# Substitutions in a minibinder against UPF0102 protein HKN18_11740

The target was UPF0102 protein HKN18_11740 from Paracoccaceae.

Target sequence: MTGLANYHNGLAAEDAVELHYKRAGIEIFEERWRGAGGEIDLIGRDSDGLVFVEVKRSKTFARAAESLSRRQLSRIMLSAEDYVERMFPGQLVNMRIDLAMVDTSGQIKVLQNISIL

Starting binder sequence: MSKYEEMFEYKKEEFGDNIAEEERKRLIKKLKKLIKKYEKVFEKTKDEDKKLVAAERGELYSAMLDFLKSQ

The predicted pose of the binder on its target:
């Protein structure tokens, strides 16, 4: 039934966020991609360009948003640049970083374009 | 920020933490290249939104470079 510790692990949160993006019409095509700054949880695209998603679990969305440090954002940005260079060499590709927050009830809230400091 | 980070230690990813010297040098090279990339974009584009993005990314990568060099 629900001995599903895996369902409540970080993997379960990432799966829920992926579905959330797909329902919004955004294709997710990479998971746990490792670049120069470390691992990116999800990578997708919309009509404007590439979307790089950091997934955070927290009891409240306010706490999740407060938990994202400038250093963590910097690492995500480095890996995103690495992805663009590898997959779209020589091209200027629009990209943004989103924070997808998942609370304990499974609700999801997305802060778009957090790469602006 | 430390209270912030302590609360959400589920994912311990910090820039510069536990970076080997070889990897630090590699990151410095990548940052210098990225700074030049976005300086060129800033100089050449006439699109105001792209100009803003290039400036913001250039500033971010410059701050990261300064941090790594101060280590």
């Amino acid at each position: 039934m629900t001995g599903l510790a895996n369902y409540h692990n970080g993997l379960a949160a990432e799966d829920a966020v992926e579905l959330h993006y797909k329902r919004a019409g955004i294709e997710i095509f990479e998971e746990r991609w490792r670049g120069a700054g470390g691992e990116i949880d999800l990578i997708g695209r919309d009509s404007d360009g590439l979307v790089f998603v950091e997934v955070k679990r927290s009891k409240t969305f306010a706490r999740a948003a407060e938990s994202l440090s400038r250093r963590q954002l910097s690492r995500i940005m480095l890996s995103a640049e690495d992805y663009v260079e590898r997959m779209f060499p020589g091209q200027l590709v629009n990209m943004r970083i989103d924070l997808a927050m998942v609370d304990t009830s499974g609700q999801i809230k997305v802060l778009q374009n957090i790469s602006i400091l | 920020m430390s209270k912030y980070e302590e609360m959400f230690e589920y994912k311990k990813e910090e820039f510069g933490d536990n970076i080997a010297e070889e990897e630090r040098k590699r990151l410095i090279k990548k940052l210098k290249k990225l700074i030049k990339k976005y300086e060129k974009v800033f100089e050449k584009t006439k699109d105001e939104d792209k100009k803003l993005v290039a400036a913001e990314r250039g500033e971010l990568y410059s701050a990261m470079l300064d941090f790594l060099k101060s280590q």

All structures and changes in binding described here were predicted by computation, and none was confirmed by measurement.

## Variant 1

The starting binder, the first incumbent, received F to L at position 8 in helix 1 and E to K at position 56 in helix 3. Neither original residue touched the target consistently. In this variant, the predicted bond with the target was stronger than in the incumbent, and both substitutions were kept. The binder shifted, but neither new residue made a lasting contact, so the contacts did not explain the gain.

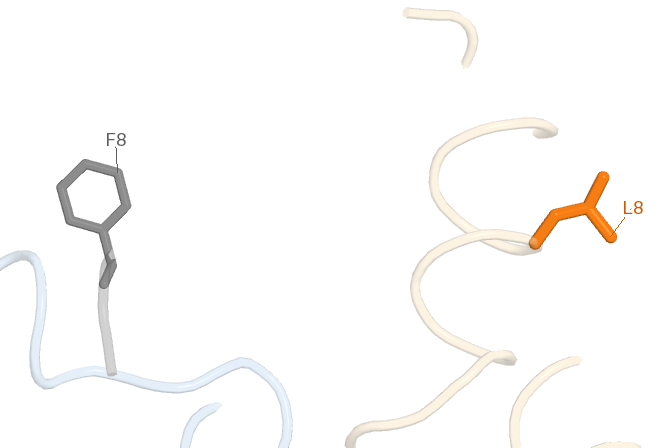
F to L at position 8, with the earlier binder overlaid on the new pose, the old side chain gray and the new orange; target residues, blue elsewhere, were too distant to draw. Throughout, dashed lines are the polar contacts of just the one model drawn; a bond that most other predictions lack is treated as absent in the text.

## Variant 2

The substitution was R to M at position 57 in helix 3. The arginine had hydrogen-bonded to the backbone of target V93 and rested against target M95 and L117. The change greatly weakened predicted affinity and was discarded. No reliable bound structure emerged. Methionine is long but lacks arginine's charge and hydrogen-bond donors, suggesting that nonpolar packing alone was insufficient here.

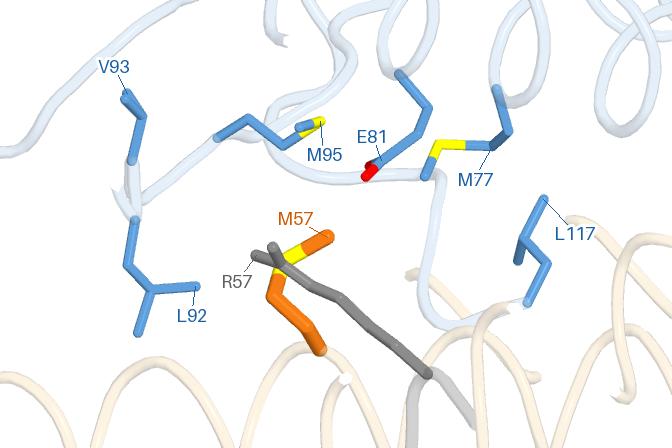
R to M at position 57, with target V93, M95 and L117.

## Variant 3

This variant combined E to F at position 6, K to R at position 30 and Y to Q at position 38. Binder E6, in helix 1, had no regular partner. In helix 2, K30 touched target A36 and formed a salt bridge with D82, while Y38 hydrogen-bonded to target E81 and lay against it and L92.

The modelled interface was plausibly far less stable, and the incumbent stayed. The binder could not be placed with confidence. Losing the tyrosine ring may have mattered, but no substitution was isolated.

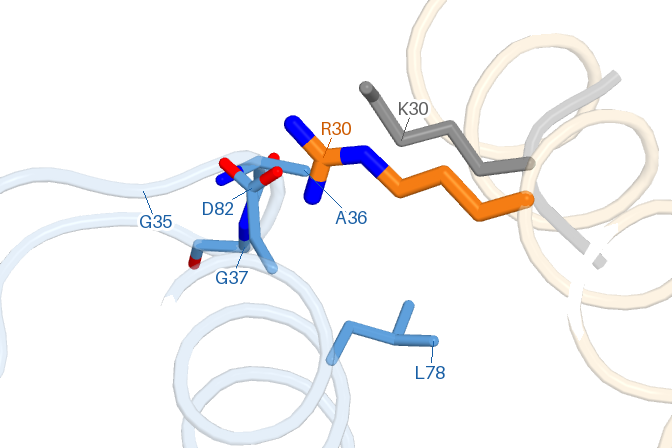
K to R at position 30, overlaid on the earlier pose, with target A36, L78 and D82.

## Variant 4

Helix 1 received E to T at position 9 and Y to Q at position 10, neither of which had held a persistent target contact. With these substitutions, the binder likely ranked below the incumbent in predicted binding, and they were dropped. The new residues also lacked steady partners, leaving the loss unexplained by contacts. Threonine's low preference for helices was one possible cause.

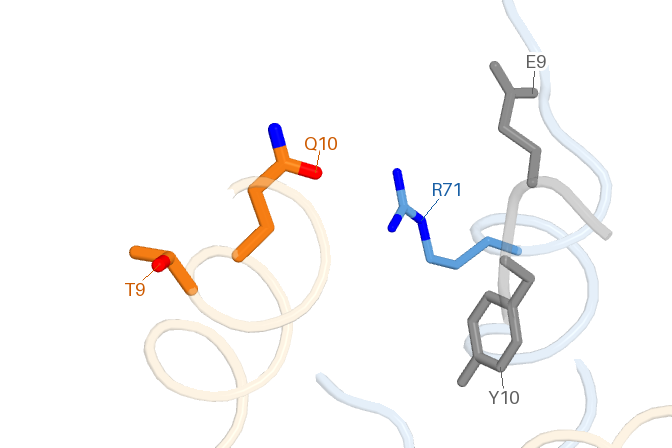
E to T at position 9 and Y to Q at position 10, with target R71 and the earlier binder overlaid on the new pose.

## Variant 5

E to W at position 9 and Y to D at position 10 accompanied R to S at position 57. Of the original residues, only R57 steadily engaged the target, at V93, M95 and L117. On evaluation, this binder was predicted to bind far more weakly than the incumbent and was set aside. It adopted no dependable pose. Serine probably could not replace the arginine, consistent with variant 2, although the helix 1 changes may have contributed.

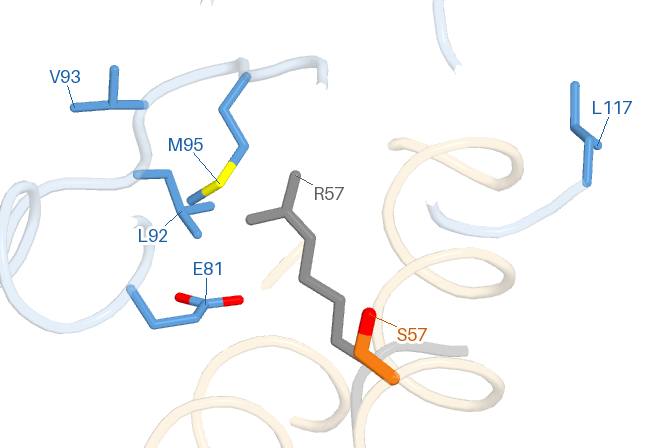
R to S at position 57, with target V93, M95 and L117.

## Variant 6

Y to Q at position 10 was paired with K to N at position 37. Binder Y10 had no stable contact, whereas K37, in helix 2, formed a salt bridge with target E85 and a hydrogen bond to the target's Q91 backbone. Introduced into the incumbent, the pair produced essentially no net change in predicted binding and was not retained.

N37 only grazed target E85, and binder V53 replaced V41 against target L92. The lysine's polar contacts appeared dispensable. Tolerance of Q10 also hinted that T9 caused the loss in variant 4.

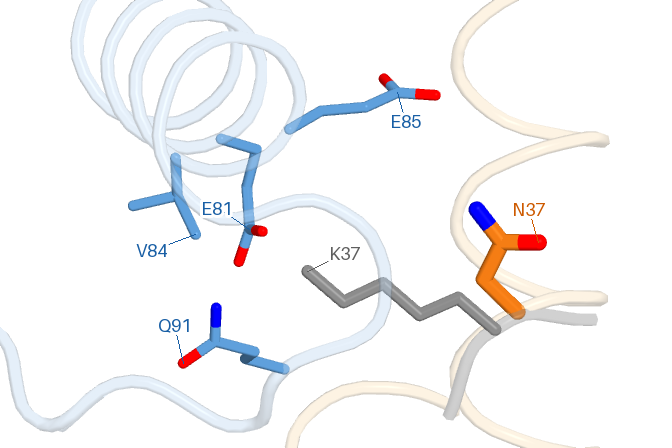
K to N at position 37, with target E85 and Q91.

## Variant 7

The substitutions were I to E at position 19, a loop residue that brushed target R75, and L to R at position 34, a helix 2 residue lying against target E81. In this variant, the computed association was far weaker than in the incumbent, which stayed. No convincing complex formed to explain the loss. Both changes put charges in place of hydrophobic side chains, and either could have disturbed the fold or the interface.

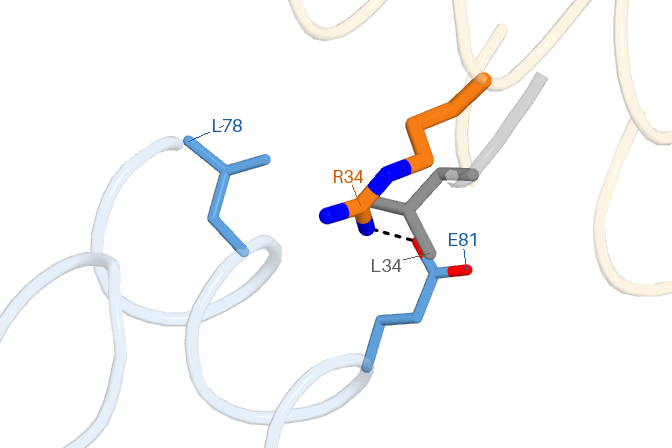
L to R at position 34, with target L78 and E81.

## Variant 8

L to Y at position 34 replaced the same leucine beside target E81. The substitution improved predicted affinity and was carried forward. Y34 lay against target L78 and E81 and hydrogen-bonded to E85. As the binder moved, its K30 and K33 gained salt bridges with target E85, and its K37 met target L92. Tyrosine probably helped by covering more surface while offering a hydroxyl to the acidic patch.

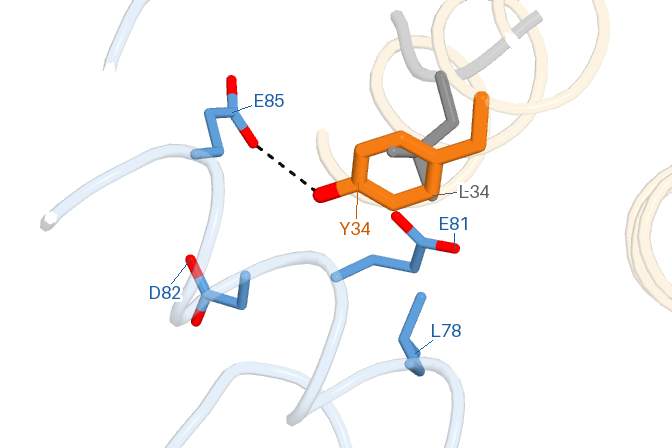
L to Y at position 34, with target L78, E81 and E85.

## Variant 9

This variant carried K to L at position 30, V to I at position 41 and V to T at position 53. In helix 2, K30 had touched target A36 and paired with D82 and E85, while V41 met target L92. V53, in helix 3, had contacted target I116. The predicted interface was plausibly far more stable, and the variant became the incumbent.

L30 settled against target A36 and L78, and T53 met target L92, which I41 only skimmed. In the altered pose, binder R26, L27 and L31 gained contacts with target A36, R75 and L78, respectively, while binder K37 and R57 lost some. Hydrophobic cover around target L78 may have outweighed the lost salt bridges, but the credit belonged to the set.

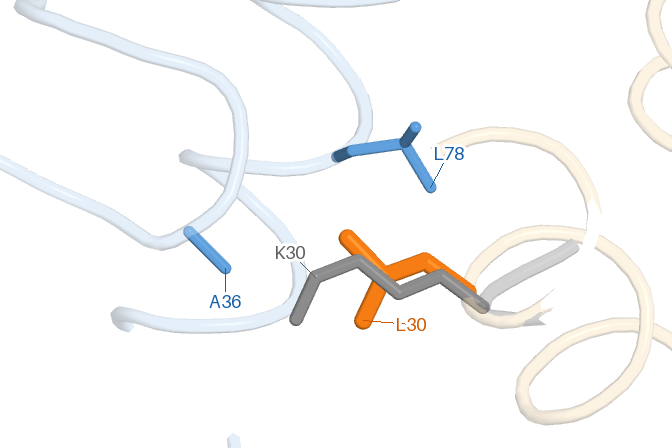
K to L at position 30, with target A36 and L78 and the earlier binder overlaid on the new pose.

## Variant 10

L to F at position 30 replaced the leucine touching target A36 and L78. With it, the binder likely fell below the incumbent in predicted affinity, so leucine stayed. F30 kept target A36 but lost L78. The binder shifted, its K33 and Y34 losing their bonds to target E85 while its K37 turned from target E81 toward E85, G90 and Q91. The rigid ring probably fitted this site less well than leucine.

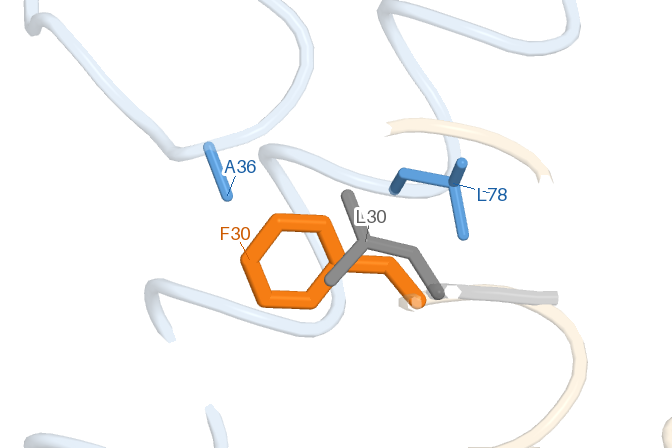
L to F at position 30, with target A36 and L78.

## Variant 11

L to M at position 31 in helix 2 joined Y to S at position 34 and R to N at position 57. L31 had contacted target L78; Y34, target L78, E81 and E85; and R57, target V93 and M95. When evaluated, this binder was expected to bind far more weakly than the incumbent and was rejected.

M31 reached target S74 and L78, but S34 and N57 made only glancing contacts. In the shifted complex, binder Y61 lost its hydrogen bond to target E81. Shortening two interface side chains offered a likely explanation, though the effects could not be separated.

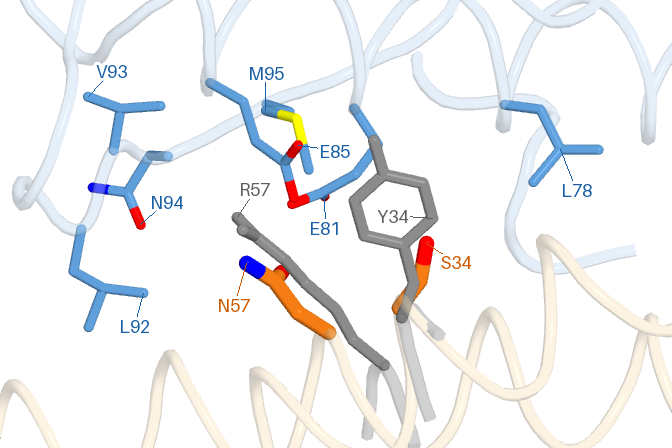
Y to S at position 34 and R to N at position 57, with target L78, E81, V93 and M95.

## Variant 12

I to T at position 41 came with L to F at position 60. I41 had scarcely reached target L92, and L60, in helix 3, had leaned on target M77. Introduced into the incumbent, they produced a large loss in predicted binding and were discarded. T41 remained marginal. F60 touched target L73 and M77, but binder M64 lost both, and binder L27 lost target L78. The ring may have displaced its neighbors, although threonine could also have weakened helix 2.

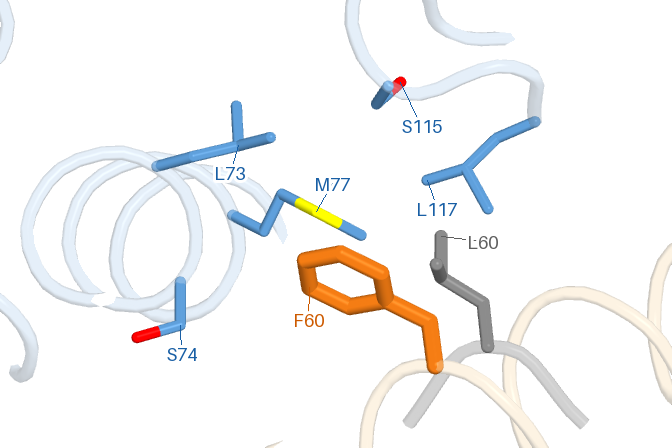
L to F at position 60, with target L73 and M77.

## Variant 13

K to F at position 11 was combined with Y to L at position 34. K11, in helix 1, had no consistent partner in the incumbent, while Y34 engaged target L78, E81 and E85. In this variant, the modelled bond with the target was stronger, and both substitutions were kept.

F11 lay against target L78, and L34 retained only target E81. The binder repositioned, bringing its Y4 onto target I116 and its M7 onto target L73 and S74, while its R26 and L27 lost contacts. Closer engagement of helix 1 plausibly compensated for the tyrosine, which had outperformed leucine in variant 8.

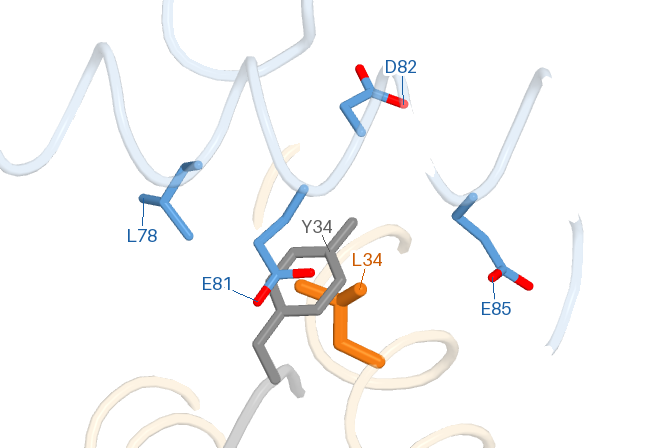
Y to L at position 34, with target L78, E81 and E85.

## Variant 14

The substitutions were E to A at position 14 and R to W at position 26. E14, in helix 1, had formed salt bridges with target R71 and R75, while R26, in helix 2, hardly reached target A36. The pair weakened predicted affinity and was dropped. A14 touched target R71 and made a backbone hydrogen bond to it, W26 stayed peripheral, and binder Y4 lost target I116. The missing salt bridges were a likely cause, though not an isolated one.

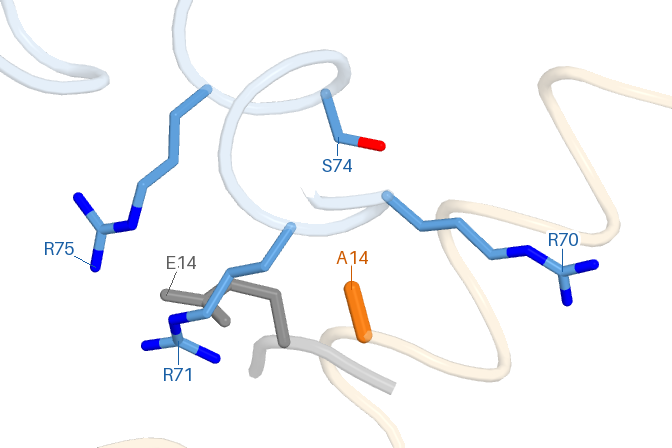
E to A at position 14, with target R71 and R75.

## Variant 15

K to R at position 3 altered a helix 1 residue that lightly touched target I116. The computed interface was plausibly as stable as before, and the incumbent stayed. R3 hydrogen-bonded to the backbone of target S115 and lay against S115 and I116. These contacts, near the ends of both chains, may have been too mobile to add much.

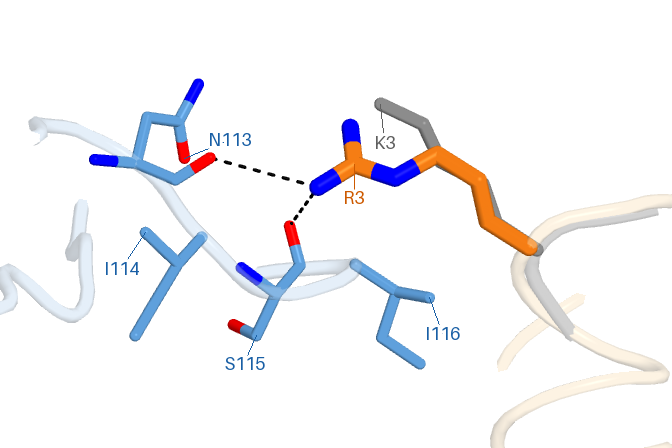
K to R at position 3, with target S115 and I116.

## Variant 16

R to K at position 57 replaced an arginine that by then only skirted target E81, L92, M95, I116 and L117. With lysine, the binder likely ranked alongside the incumbent in predicted binding, and arginine was retained. K57 formed a salt bridge with target E81 and touched L117, while binder K37 lost its packing against target Q91. A long, positively charged side chain appeared sufficient in this pose.

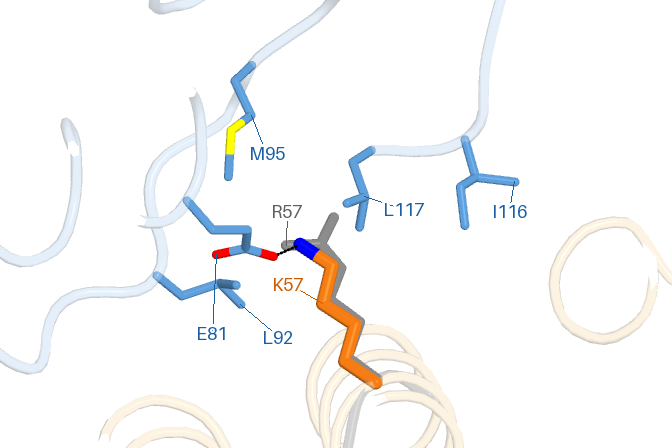
R to K at position 57, with target E81 and L117.

## Variant 17

L to V at position 30 accompanied R to W at position 57. L30 had contacted target A36, L78 and D82, whereas R57 had only faint contacts. Once evaluated, this binder was predicted to bind far more weakly than the incumbent and was not kept. V30 lost target L78, while W57 met target M77, I116 and L117. Despite added contacts elsewhere, the shorter reach at position 30, the missing charge at position 57, or both probably proved costly.

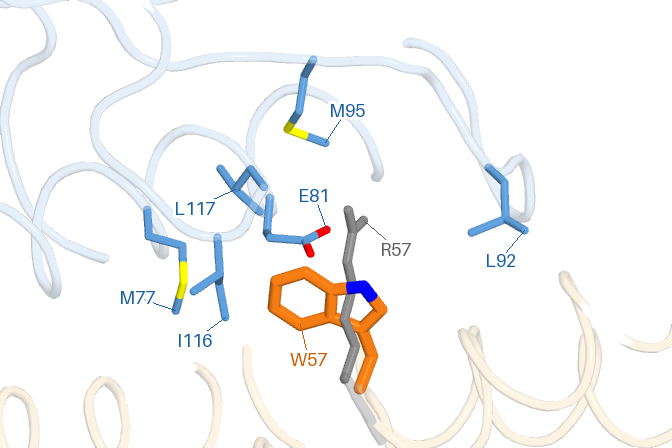
R to W at position 57, with target M77, I116 and L117.

## The final design and the target's preferences

Variant 13 was the best design overall, with far stronger predicted binding than the start. It differed from the start by carrying L8, F11, L30, I41, T53 and K56.

Final binder sequence: MSKYEEMLEYFKEEFGDNIAEEERKRLIKLLKKLIKKYEKIFEKTKDEDKKLTAAKRGELYSAMLDFLKSQ

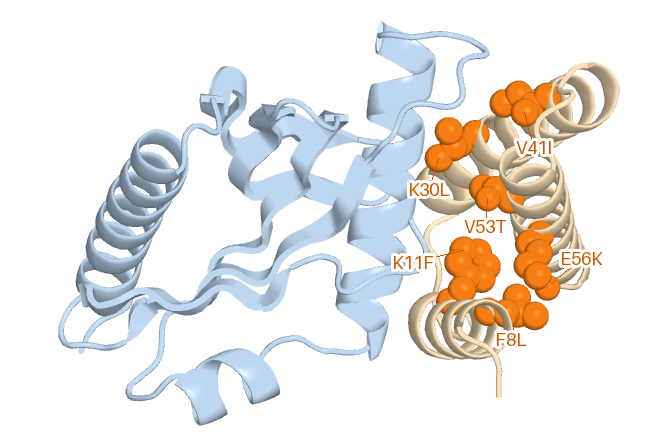
The final complex, with the target pale blue, the binder pale orange and side chains differing from the start as orange spheres.

The predictions favored hydrophobic cover of the target helix bearing L73, M77 and L78, supplied by binder M7, Y10, F11, L30 and Y61. At the margins, binder Y4 covered target I116 and binder I41 met target L92. Polar groups complemented this packing: binder E14 paired with target R71 and R75, binder E23 with target R75, and the binder tyrosines Y38 and Y61 hydrogen-bonded to target E81.

On the binder, the predictions favored leucine at position 30, leucine or tyrosine at 34 depending on the pose, and arginine or lysine at 57. They disfavored phenylalanine at 30 and methionine at 57. Less certainly, because other substitutions were present, they argued against other uncharged residues at 57, valine or arginine at 30, serine or arginine at 34, phenylalanine at 60, and removal of E14 or Y38.